Mutations in an antibody Fv against a Lacticaseibacillus XRE family regulator

The binder covers a largely helical surface on an XRE family transcriptional regulator from Lacticaseibacillus, where a short loop with exposed backbone lies near a tryptophan, an isoleucine and an arginine. The sequence used may be a single domain of the protein. All structures and changes in binding described here come from computation, not experiment.

Target sequence: MIDAAPKMILLRGLQMDNYDKARKVLQSMALSKIAQETGISIGQIWHYRDRYEGIQKAPPAYVERIASLYRKKRV

Starting Fv: VH: EVQLVESGGGLVQPGGSLRLSCAASGYTFSLSSIHWVRQAPGKGLEWVARVEIGDGSTSYNQKFKGRFTLSVDNSKNTAYLQMNSLRAEDTAVYYCARVDIDWWGQGTLVTVSS VL: DIQMTQSPSSLSASVGDRVTITCRSSQSLQDSNGDSLLHWYQQKPGKAPKLLIYTASHLLSGVPSRFSGSGSGTDFTLTISSLQPEDFATYFCSQEYGDPYTFGQGTKVEIK

Computed backbone of the complex, before any changes:
């Protein structure tokens, strides 16, 4: 059972990257545009911006959809 | 923490020009937008304009079209409001606000007077 | 443009009073998901406005629970259940449903 540590590190890195990207999008991008692009209600998007821990409780698919917007806005 | 700092206000004669600056920090400026909102002394709030930083698109309150122009310097995380052909009724505190108008700067006073 | 009408323009109240401010829009602010794009701001003299309530009824974190918002579509209400000394300010509603964004004329809450 020697390989558990590398797998745990990899999983933590992947989760932190998507949550970090989603938080940057939530703190920066127009919430109406996030709602339009993700299909998530704007009221829910406001909740995710408002609190650090809001996005941590979001469905993983929502986190992934929000995080994907981080890359698309470089001209 | 989010910060917006306006500058460039001052006293100007009618017909003159000023350029206001809004320096932003604490979030990803290039994904976002900047709004300008003004408030004449003792009066309410009036939305002036918005620039979407990522694609450069702008929206102006038609009341100001042709006199006010937005621009952006992404390397400095700064938006500018160029105000031309100023009139006495343009006297106000000018605020910048970030996306969704959820965070405001401290404001900069523009006084247009002979 | 979407017109935003607040009532009253000013009021006088004592600490502990219940205060109610209304905001009416000239057209519905409700989007296809049922969210009303109406916000409430507080402004103290010499300061920038501060967001209190987003999408009609949701308190921004850190805003005291004595503040509440209600309404949908065209008719909205801000309530302060028990007025405190720090609540004497001017309150604005705003719509971000359509350009140009517009504000109510404001309601000044003064000490009686």
């Amino acid at each position: 059972m020697i390989d558990a540590a590398p797998k745990m590190i990899l999983l933590r890195g992947l989760q932190m990257d998507n949550y970090d990207k989603a938080r940057k999008v939530l703190q920066s991008m127009a919430l109406s545009k996030i709602a339009q692009e993700t299909g998530i209600s704007i009221g829910q998007i406001w909740h995710y911006r408002d609190r650090y821990e809001g996005i941590q409780k979001a469905p993983p698919a929502y986190v992934e959809r929000i995080a994907s917007l981080y890359r698309k806005k470089r001209v | 923490e989010v910060q917006l700092v306006e500058s460039g206000g001052g006293l100007v004669q009618p017909g003159g020009s000023l350029r206001l600056s809004c320096a932003a920090s604490g979030y990803t400026f290039s994904l976002s937008s900047i709004h300008w909102v003004r408030q004449a002394p003792g009066k309410g709030l009036e939305w002036v304009a918005r620039v979407e930083i990522g694609d450069g698109s702008t929206s102006y309150n038609q009341k100001f079209k042709g006199r006010f122009t937005l621009s952006v310097d992404n390397s400095k995380n700064t938006a500018y409001l160029q105000m031309n052909s100023l009139r006495a009724e343009d006297t106000a505190v000018y605020y910048c606000a970030r996306v969704d108008i959820d965070w405001w700067g401290q404001g900069t006073l523009v006084t247009v007077s002979s | 443009d979407i017109q935003m009408t607040q009532s009253p323009s000013s009021l006088s109240a004592s600490v502990g009073d219940r205060v109610t401010i209304t905001c009416r829009s000239s057209q519905s602010l409700q989007d296809s998901n049922g969210d009303s794009l109406l916000h409430w701001y507080q402004q103290k003299p010499g300061k920038a406005p501060k967001l209190l309530i987003y999408t009609a009824s949701h308190l921004l974190s850190g805003v005291p629970s004595r503040f509440s918002g209600s309404g949908s579509g065209t008719d909205f209400t801000l309530t302060i259940s028990s007025l405190q000394p720090e609540d004497f300010a001017t309150y604005f509603c705003s719509q971000e449903y359509g350009d140009p964004y517009t504000f109510g004329q404001g309601t000044k809450v003064e000490i009686k």

Numbering runs sequentially along each chain, not by an antibody scheme. Binder residues carry the prefix VH or VL, and residues without one belong to the target. Each step mutates the parent sequence, the best design up to that point.

At the start, CDR-H1 lies against S28 and Y70. In CDR-H3, VH V99 rests on A30, while VH D100 and VH D102 form salt bridges with R49. VL covers I42, G43, W46 and D50.

Step 1 combines VH V99Q with VL D35F in CDR-L1 and is predicted to boost binding. Where valine only touches A30, glutamine hydrogen-bonds to R49 and the backbone of L26 and M29. Phenylalanine trades the aspartate's backbone bonds at I42 and G43 for packing against G43, Q44 and H47. These gains appear to outweigh losses such as the VH D100 salt bridge, though neither mutation can be credited alone. Both are carried forward.

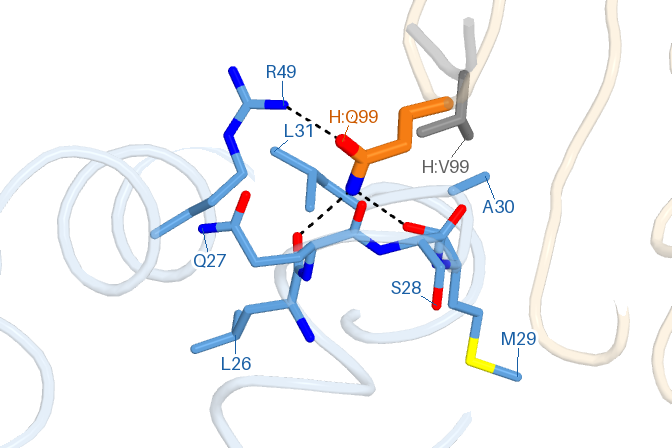
VH V99Q, with the old side chain in gray, the new one in orange and target residues including L26, M29 and R49 in blue. In every panel, a dashed line is a polar contact in that particular model; some don't hold up in repeat predictions, and the text doesn't count them.

Step 2, VH L31Y in CDR-H1 with VL T55I in CDR-L2, scores below the parent sequence. Tyrosine leaves Y70 for V25, M29 and R71. Isoleucine touches G43 but loses the threonine's contact with W46 and hydrogen bond to H47, so the missing hydroxyl may be part of the cost.

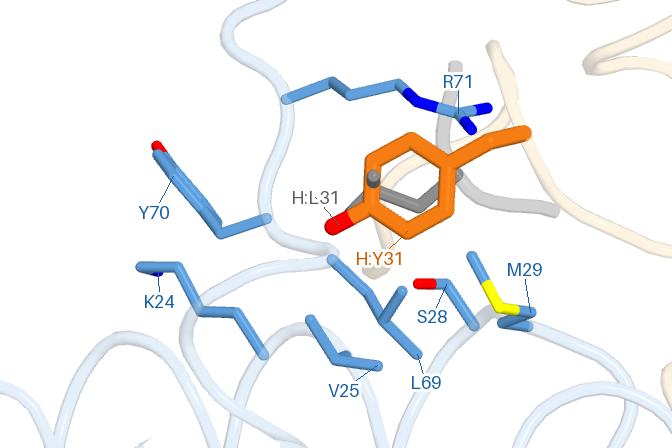
VH L31Y beside target V25, M29, Y70 and R71.

With VH S33F in CDR-H1 and VH S57A in CDR-H2, the step 3 variant is predicted to bind more weakly. Phenylalanine stays against A30 but cannot reproduce the serine's bond to its backbone, and alanine gives up a marginal contact with K33. The loss of the bond from VH R98 to the Q27 backbone may also contribute.

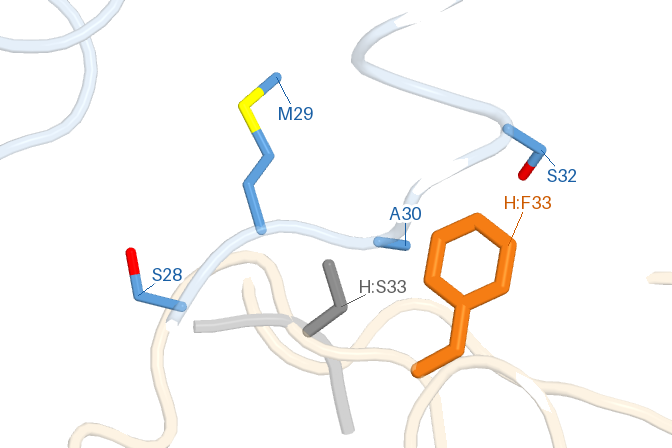
VH S33F near target M29, A30 and S32.

Step 4 pairs VH L31Y with the framework mutation VL Y54N and scores about level with the parent sequence, which is retained. The VH tyrosine contacts R71 in place of Y70. Asparagine packs less widely than VL Y54 but preserves the W46 contact and the hydrogen bond to D50, which may be enough here.

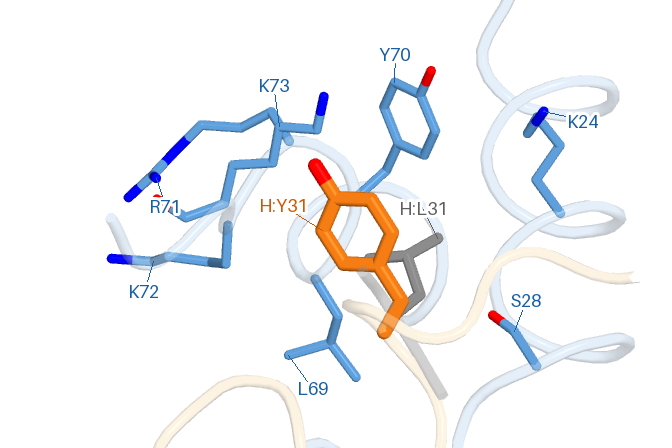
VH L31Y with target Y70, R71 and K72.

In step 5, VL Y54D and VL T55D are predicted to diminish binding greatly. The original residues lie against W46 and hydrogen-bond to D50 and H47, respectively. The variant cannot be placed reliably, so its contacts are unknown, but carboxylates would plausibly cover the tryptophan poorly and repel D50.

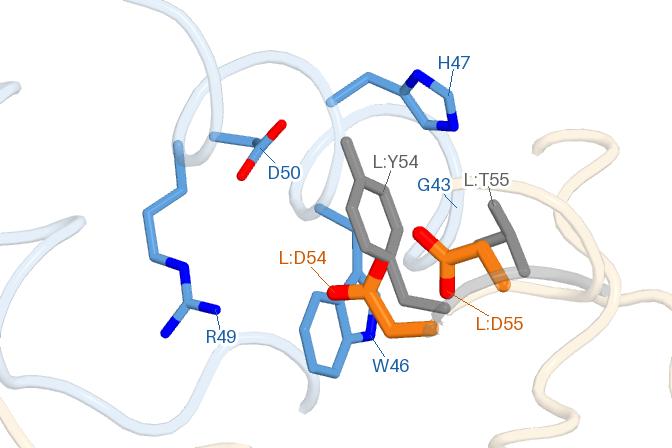
VL Y54D and VL T55D overlaid on the parent pose, with target W46, H47 and D50.

Step 6 introduces VH S32L in CDR-H1 and VL H58L in CDR-L2, and is far inferior by the score. In the parent sequence, the serine grazes S28 and the histidine packs and hydrogen-bonds with H47. No dependable complex emerges; leucine might crowd the first site, and its side chain cannot supply the bond at the second.

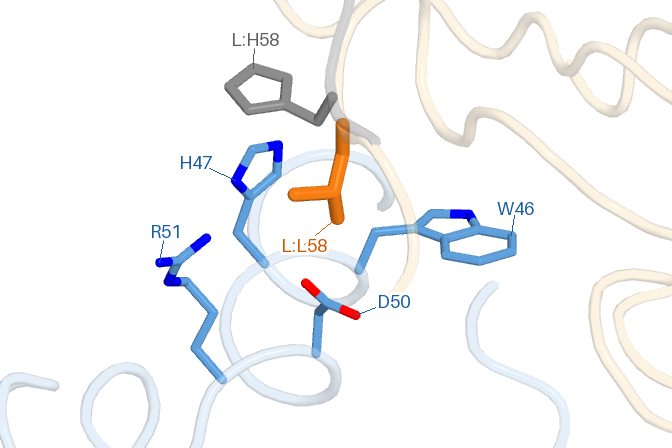
VL H58L overlaid on the parent pose, near target H47 and D50.

VH S33K and VL Y54F make the step 7 variant much less likely to bind, by the model. Each removes a hydroxyl from a residue that hydrogen-bonds to the target, at the A30 backbone and D50, respectively. Lysine also adds positive charge in the vicinity of K33, but without a trustworthy pose these explanations remain tentative.

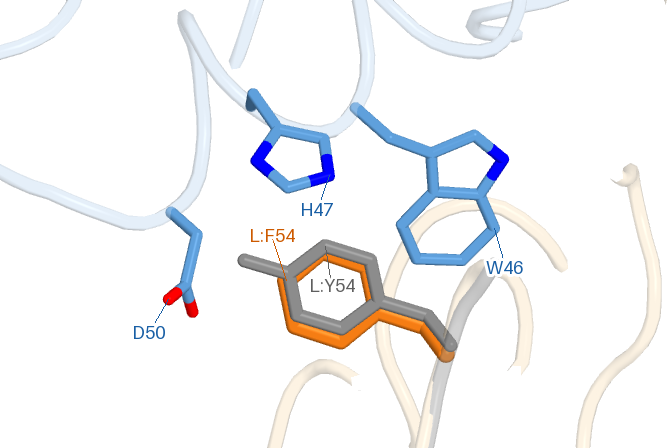
VL Y54F superimposed on the parent pose, with target W46, H47 and D50.

Step 8, VH S33A with VH Q99L, is predicted to diminish binding. Alanine loses the bond to the A30 backbone and scarcely reaches that residue. Leucine rests on A30, as the starting valine does, and forfeits the glutamine's bonds to L26, M29 and R49, probably leaving polar groups without partners.

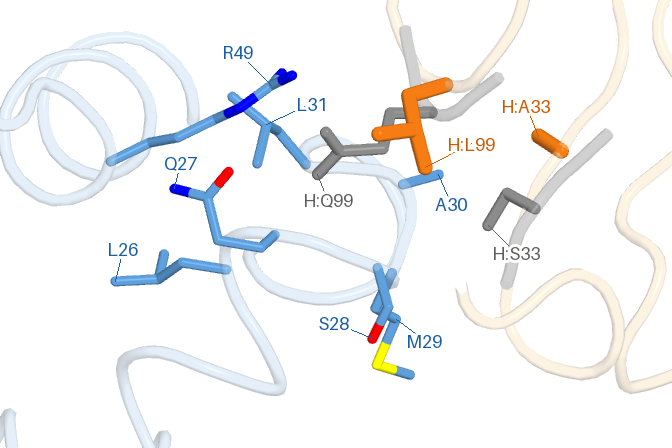
VH Q99L and VH S33A with target L26, M29, A30 and R49.

In step 9, VH L31F with VL T55E scores far below the parent sequence. The mutations replace a leucine touching Y70 and a threonine engaging W46 and H47. The new binding mode is unresolved, although the result echoes step 5 in suggesting that an acid suits VL position 55 poorly.

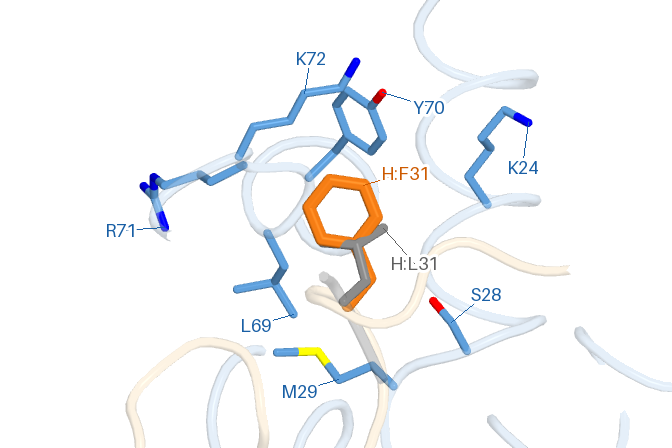
VH L31F superimposed on the parent pose, near target M29, Y70 and R71.

Step 10 joins VH S33A to VH Q99N, and the variant is predicted to bind more tightly. Alanine again only brushes A30. Asparagine replaces the glutamine's contacts with bonds to the backbone of S28 and A30, and sits against A30. This variant differs from that of step 8 only at VH position 99, so asparagine is favored over leucine, probably because its short amide can pair with the loop backbone. Both mutations enter the parent sequence.

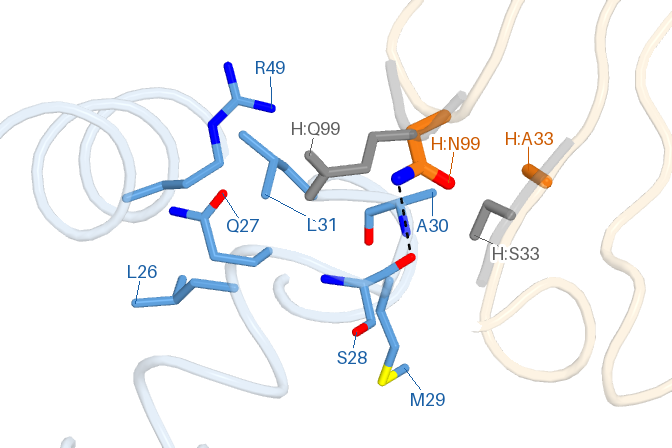
VH Q99N and VH S33A with target S28, M29 and A30.

Step 11, VH D100I with VL H58D, is predicted to diminish binding sharply. VH D100 bonds to the backbone of target L31 and S32, which an isoleucine side chain cannot do, and VL H58 lies against H47. Either loss could matter, and the model offers no reliable pose to distinguish them.

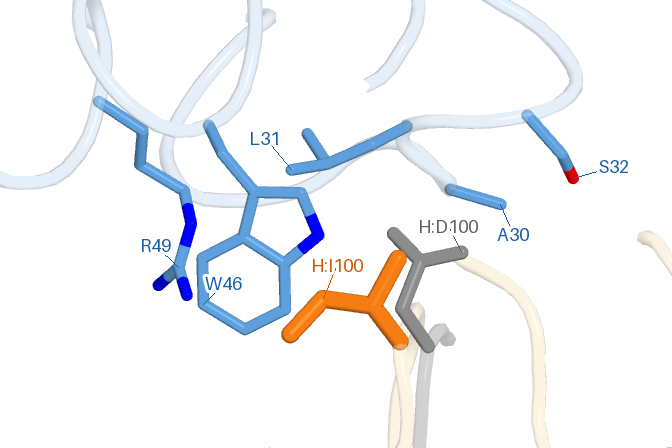
VH D100I beside target L31, S32 and W46.

VH D102I and the CDR-L1 mutation VL L37Y leave step 12 far inferior by the score. The first removes the charge that pairs with R49, while the second puts a larger ring where leucine meets I42. Lost attraction and crowding are both plausible, but the variant's placement is uncertain.

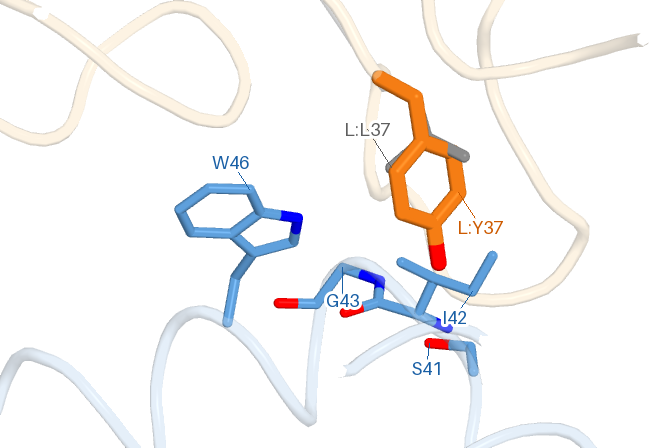
VL L37Y overlaid on the parent pose, with target I42, G43 and W46.

The step 13 variant, carrying VH R98Y in CDR-H3 and VL F35P, is much less likely to bind, by the model. Removing the arginine should ease repulsion from R49, but proline takes away the ring lying on G43, Q44 and H47 and may distort CDR-L1. No credible pose is available to test this reading.

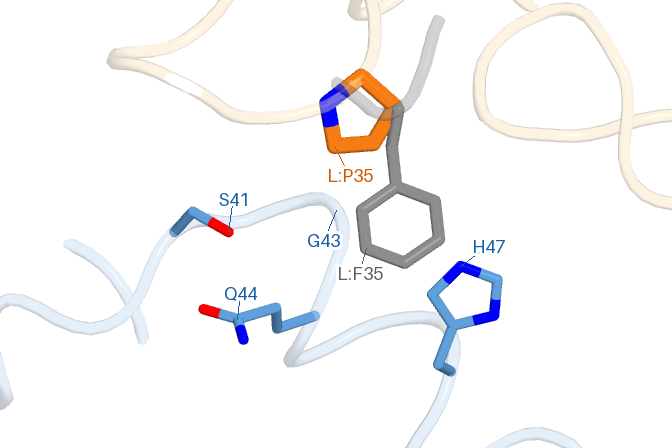
VL F35P near target G43, Q44 and H47.

In step 14, VH L31F and the CDR-L3 mutation VL Y101N leave predicted binding essentially unchanged, and neither is kept. Phenylalanine retains the leucine's contact with S28 and adds M29 and R71, while asparagine loses a faint contact with S32. This tolerance points toward VL T55E as the liability in step 9, although the parent sequences differ.

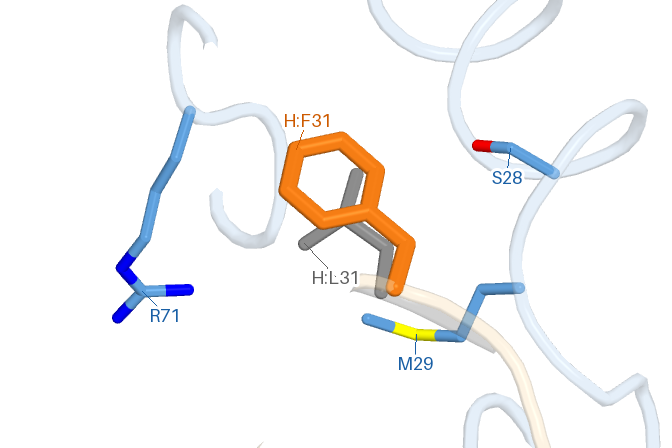
VH L31F with target S28, M29 and R71.

Step 15 combines VH S30R in CDR-H1 with the reversion VL F35D and scores above the parent sequence. The serine has no lasting target contact, whereas arginine reaches the backbone of R71 and lies along K72. Aspartate touches I42 in place of G43, Q44 and H47. The pose shifts, bringing VH Y27 and VH T28 onto S28 and VH L31 onto V25, while VH D55 loses its salt bridge with K33. Broader CDR-H1 contact may explain the gain, but the mutations are not tested separately. Both are carried forward.

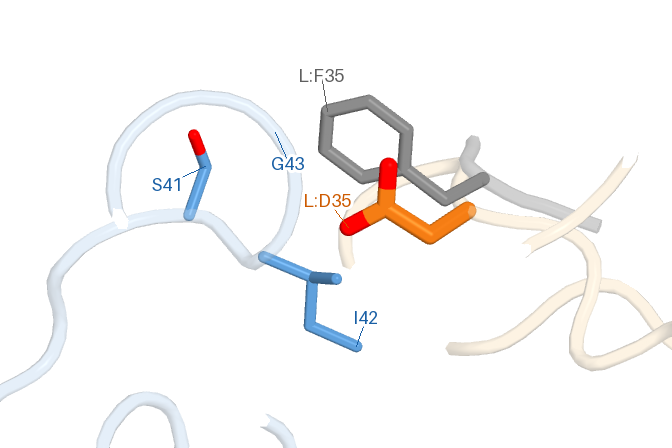
VL F35D near target S41, I42 and G43, with the previous binder overlaid on the new pose.

With VH S32L and VH R98K, the step 16 variant is predicted to bind far more weakly. Leucine, like serine, hardly meets S28. Lysine loses the arginine's bond to the Q27 backbone and places its charge near R49. VH T28 also releases S28, and VH L31 leaves V25 and Y70, suggesting that CDR-H1 is unseated.

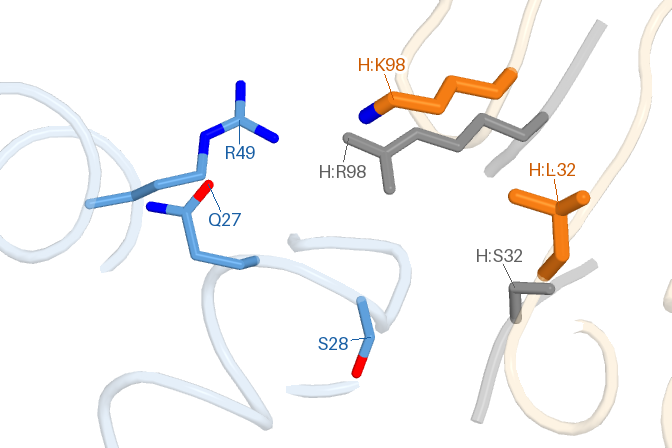
VH R98K and VH S32L with target Q27, S28 and R49.

Step 17, VH Y27K in CDR-H1 with VH E52F in CDR-H2, scores far below the parent sequence. The tyrosine rests on S28, and the glutamate only skims K33. Both mutations make the binder more positive near a lysine-bearing surface, but these modest contacts and an unresolved pose do not explain so large a drop.

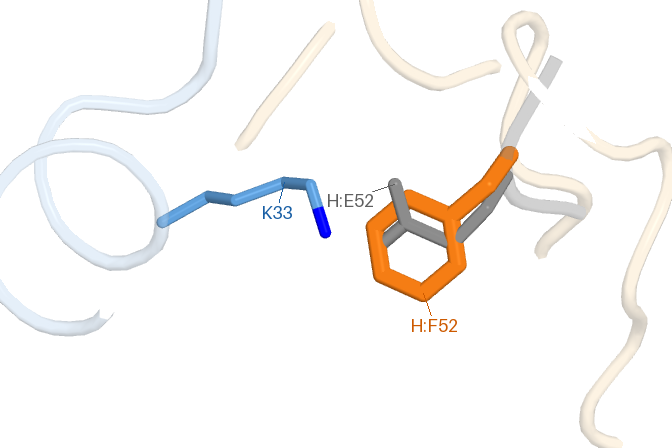
VH E52F superimposed on the parent pose, beside target K33.

In step 18, VH L31T and VH D100G are predicted to diminish binding severely. Threonine makes only glancing contacts where leucine fits against V25, S28, M29 and Y70. Glycine loses the aspartate's hydrogen bonds to target L31 and S32. The pose shifts, and new contacts with A30, K33 and G43 apparently fail to compensate.

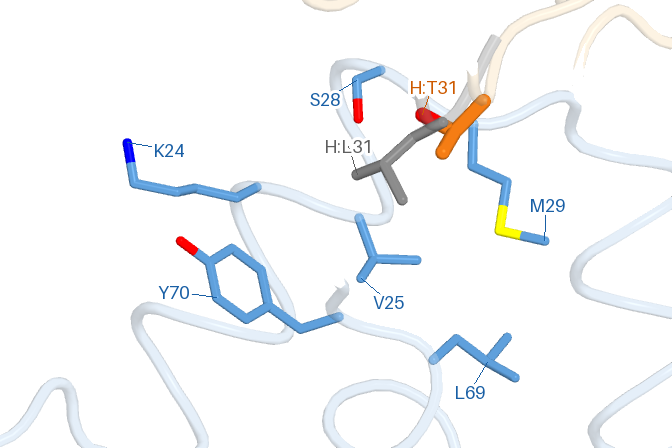
VH L31T among target V25, S28, M29 and Y70.

The best design is that of step 15, which is far superior to the start by the score and has a confidently modelled interface. It carries VH S30R, VH S33A and VH V99N, with VL back at its starting sequence.

Final Fv: VH: EVQLVESGGGLVQPGGSLRLSCAASGYTFRLSAIHWVRQAPGKGLEWVARVEIGDGSTSYNQKFKGRFTLSVDNSKNTAYLQMNSLRAEDTAVYYCARNDIDWWGQGTLVTVSS VL: DIQMTQSPSSLSASVGDRVTITCRSSQSLQDSNGDSLLHWYQQKPGKAPKLLIYTASHLLSGVPSRFSGSGSGTDFTLTISSLQPEDFATYFCSQEYGDPYTFGQGTKVEIK

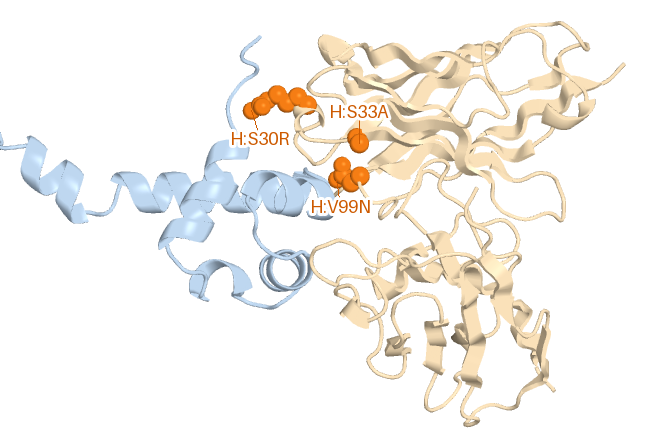
The final complex, with the target in pale blue, the binder in pale orange and side chains that differ from the start as orange spheres.

The predictions favor a binder that hydrogen-bonds to the target backbone from Q27 to S32. CDR-H3 does this with arginine at VH 98, a short amide at VH 99 and aspartate at VH 100, while VH D102 pairs with R49. The preference for asparagine over leucine at VH 99 is the most direct finding; most others rest on paired mutations. In CDR-H1, the favored pattern is tyrosine at VH 27 against S28, arginine at VH 30 reaching R71, a sizeable hydrophobic residue at VH 31, and small residues at VH 32 and VH 33. The patch around I42 and W46 is covered by the largely uncharged VL L37, VL Y54, VL T55 and VL H58, with VL D35 also touching I42.

The predictions disfavor variants that put acids at VL 54, VL 55 or VL 58, enlarge VH 32 or VH 33, replace VH R98, or strip the polar side chains from VH 99, VH 100 or VH 102. Added hydrophobic bulk appears to be a poor substitute for hydrogen bonds to this target's exposed backbone.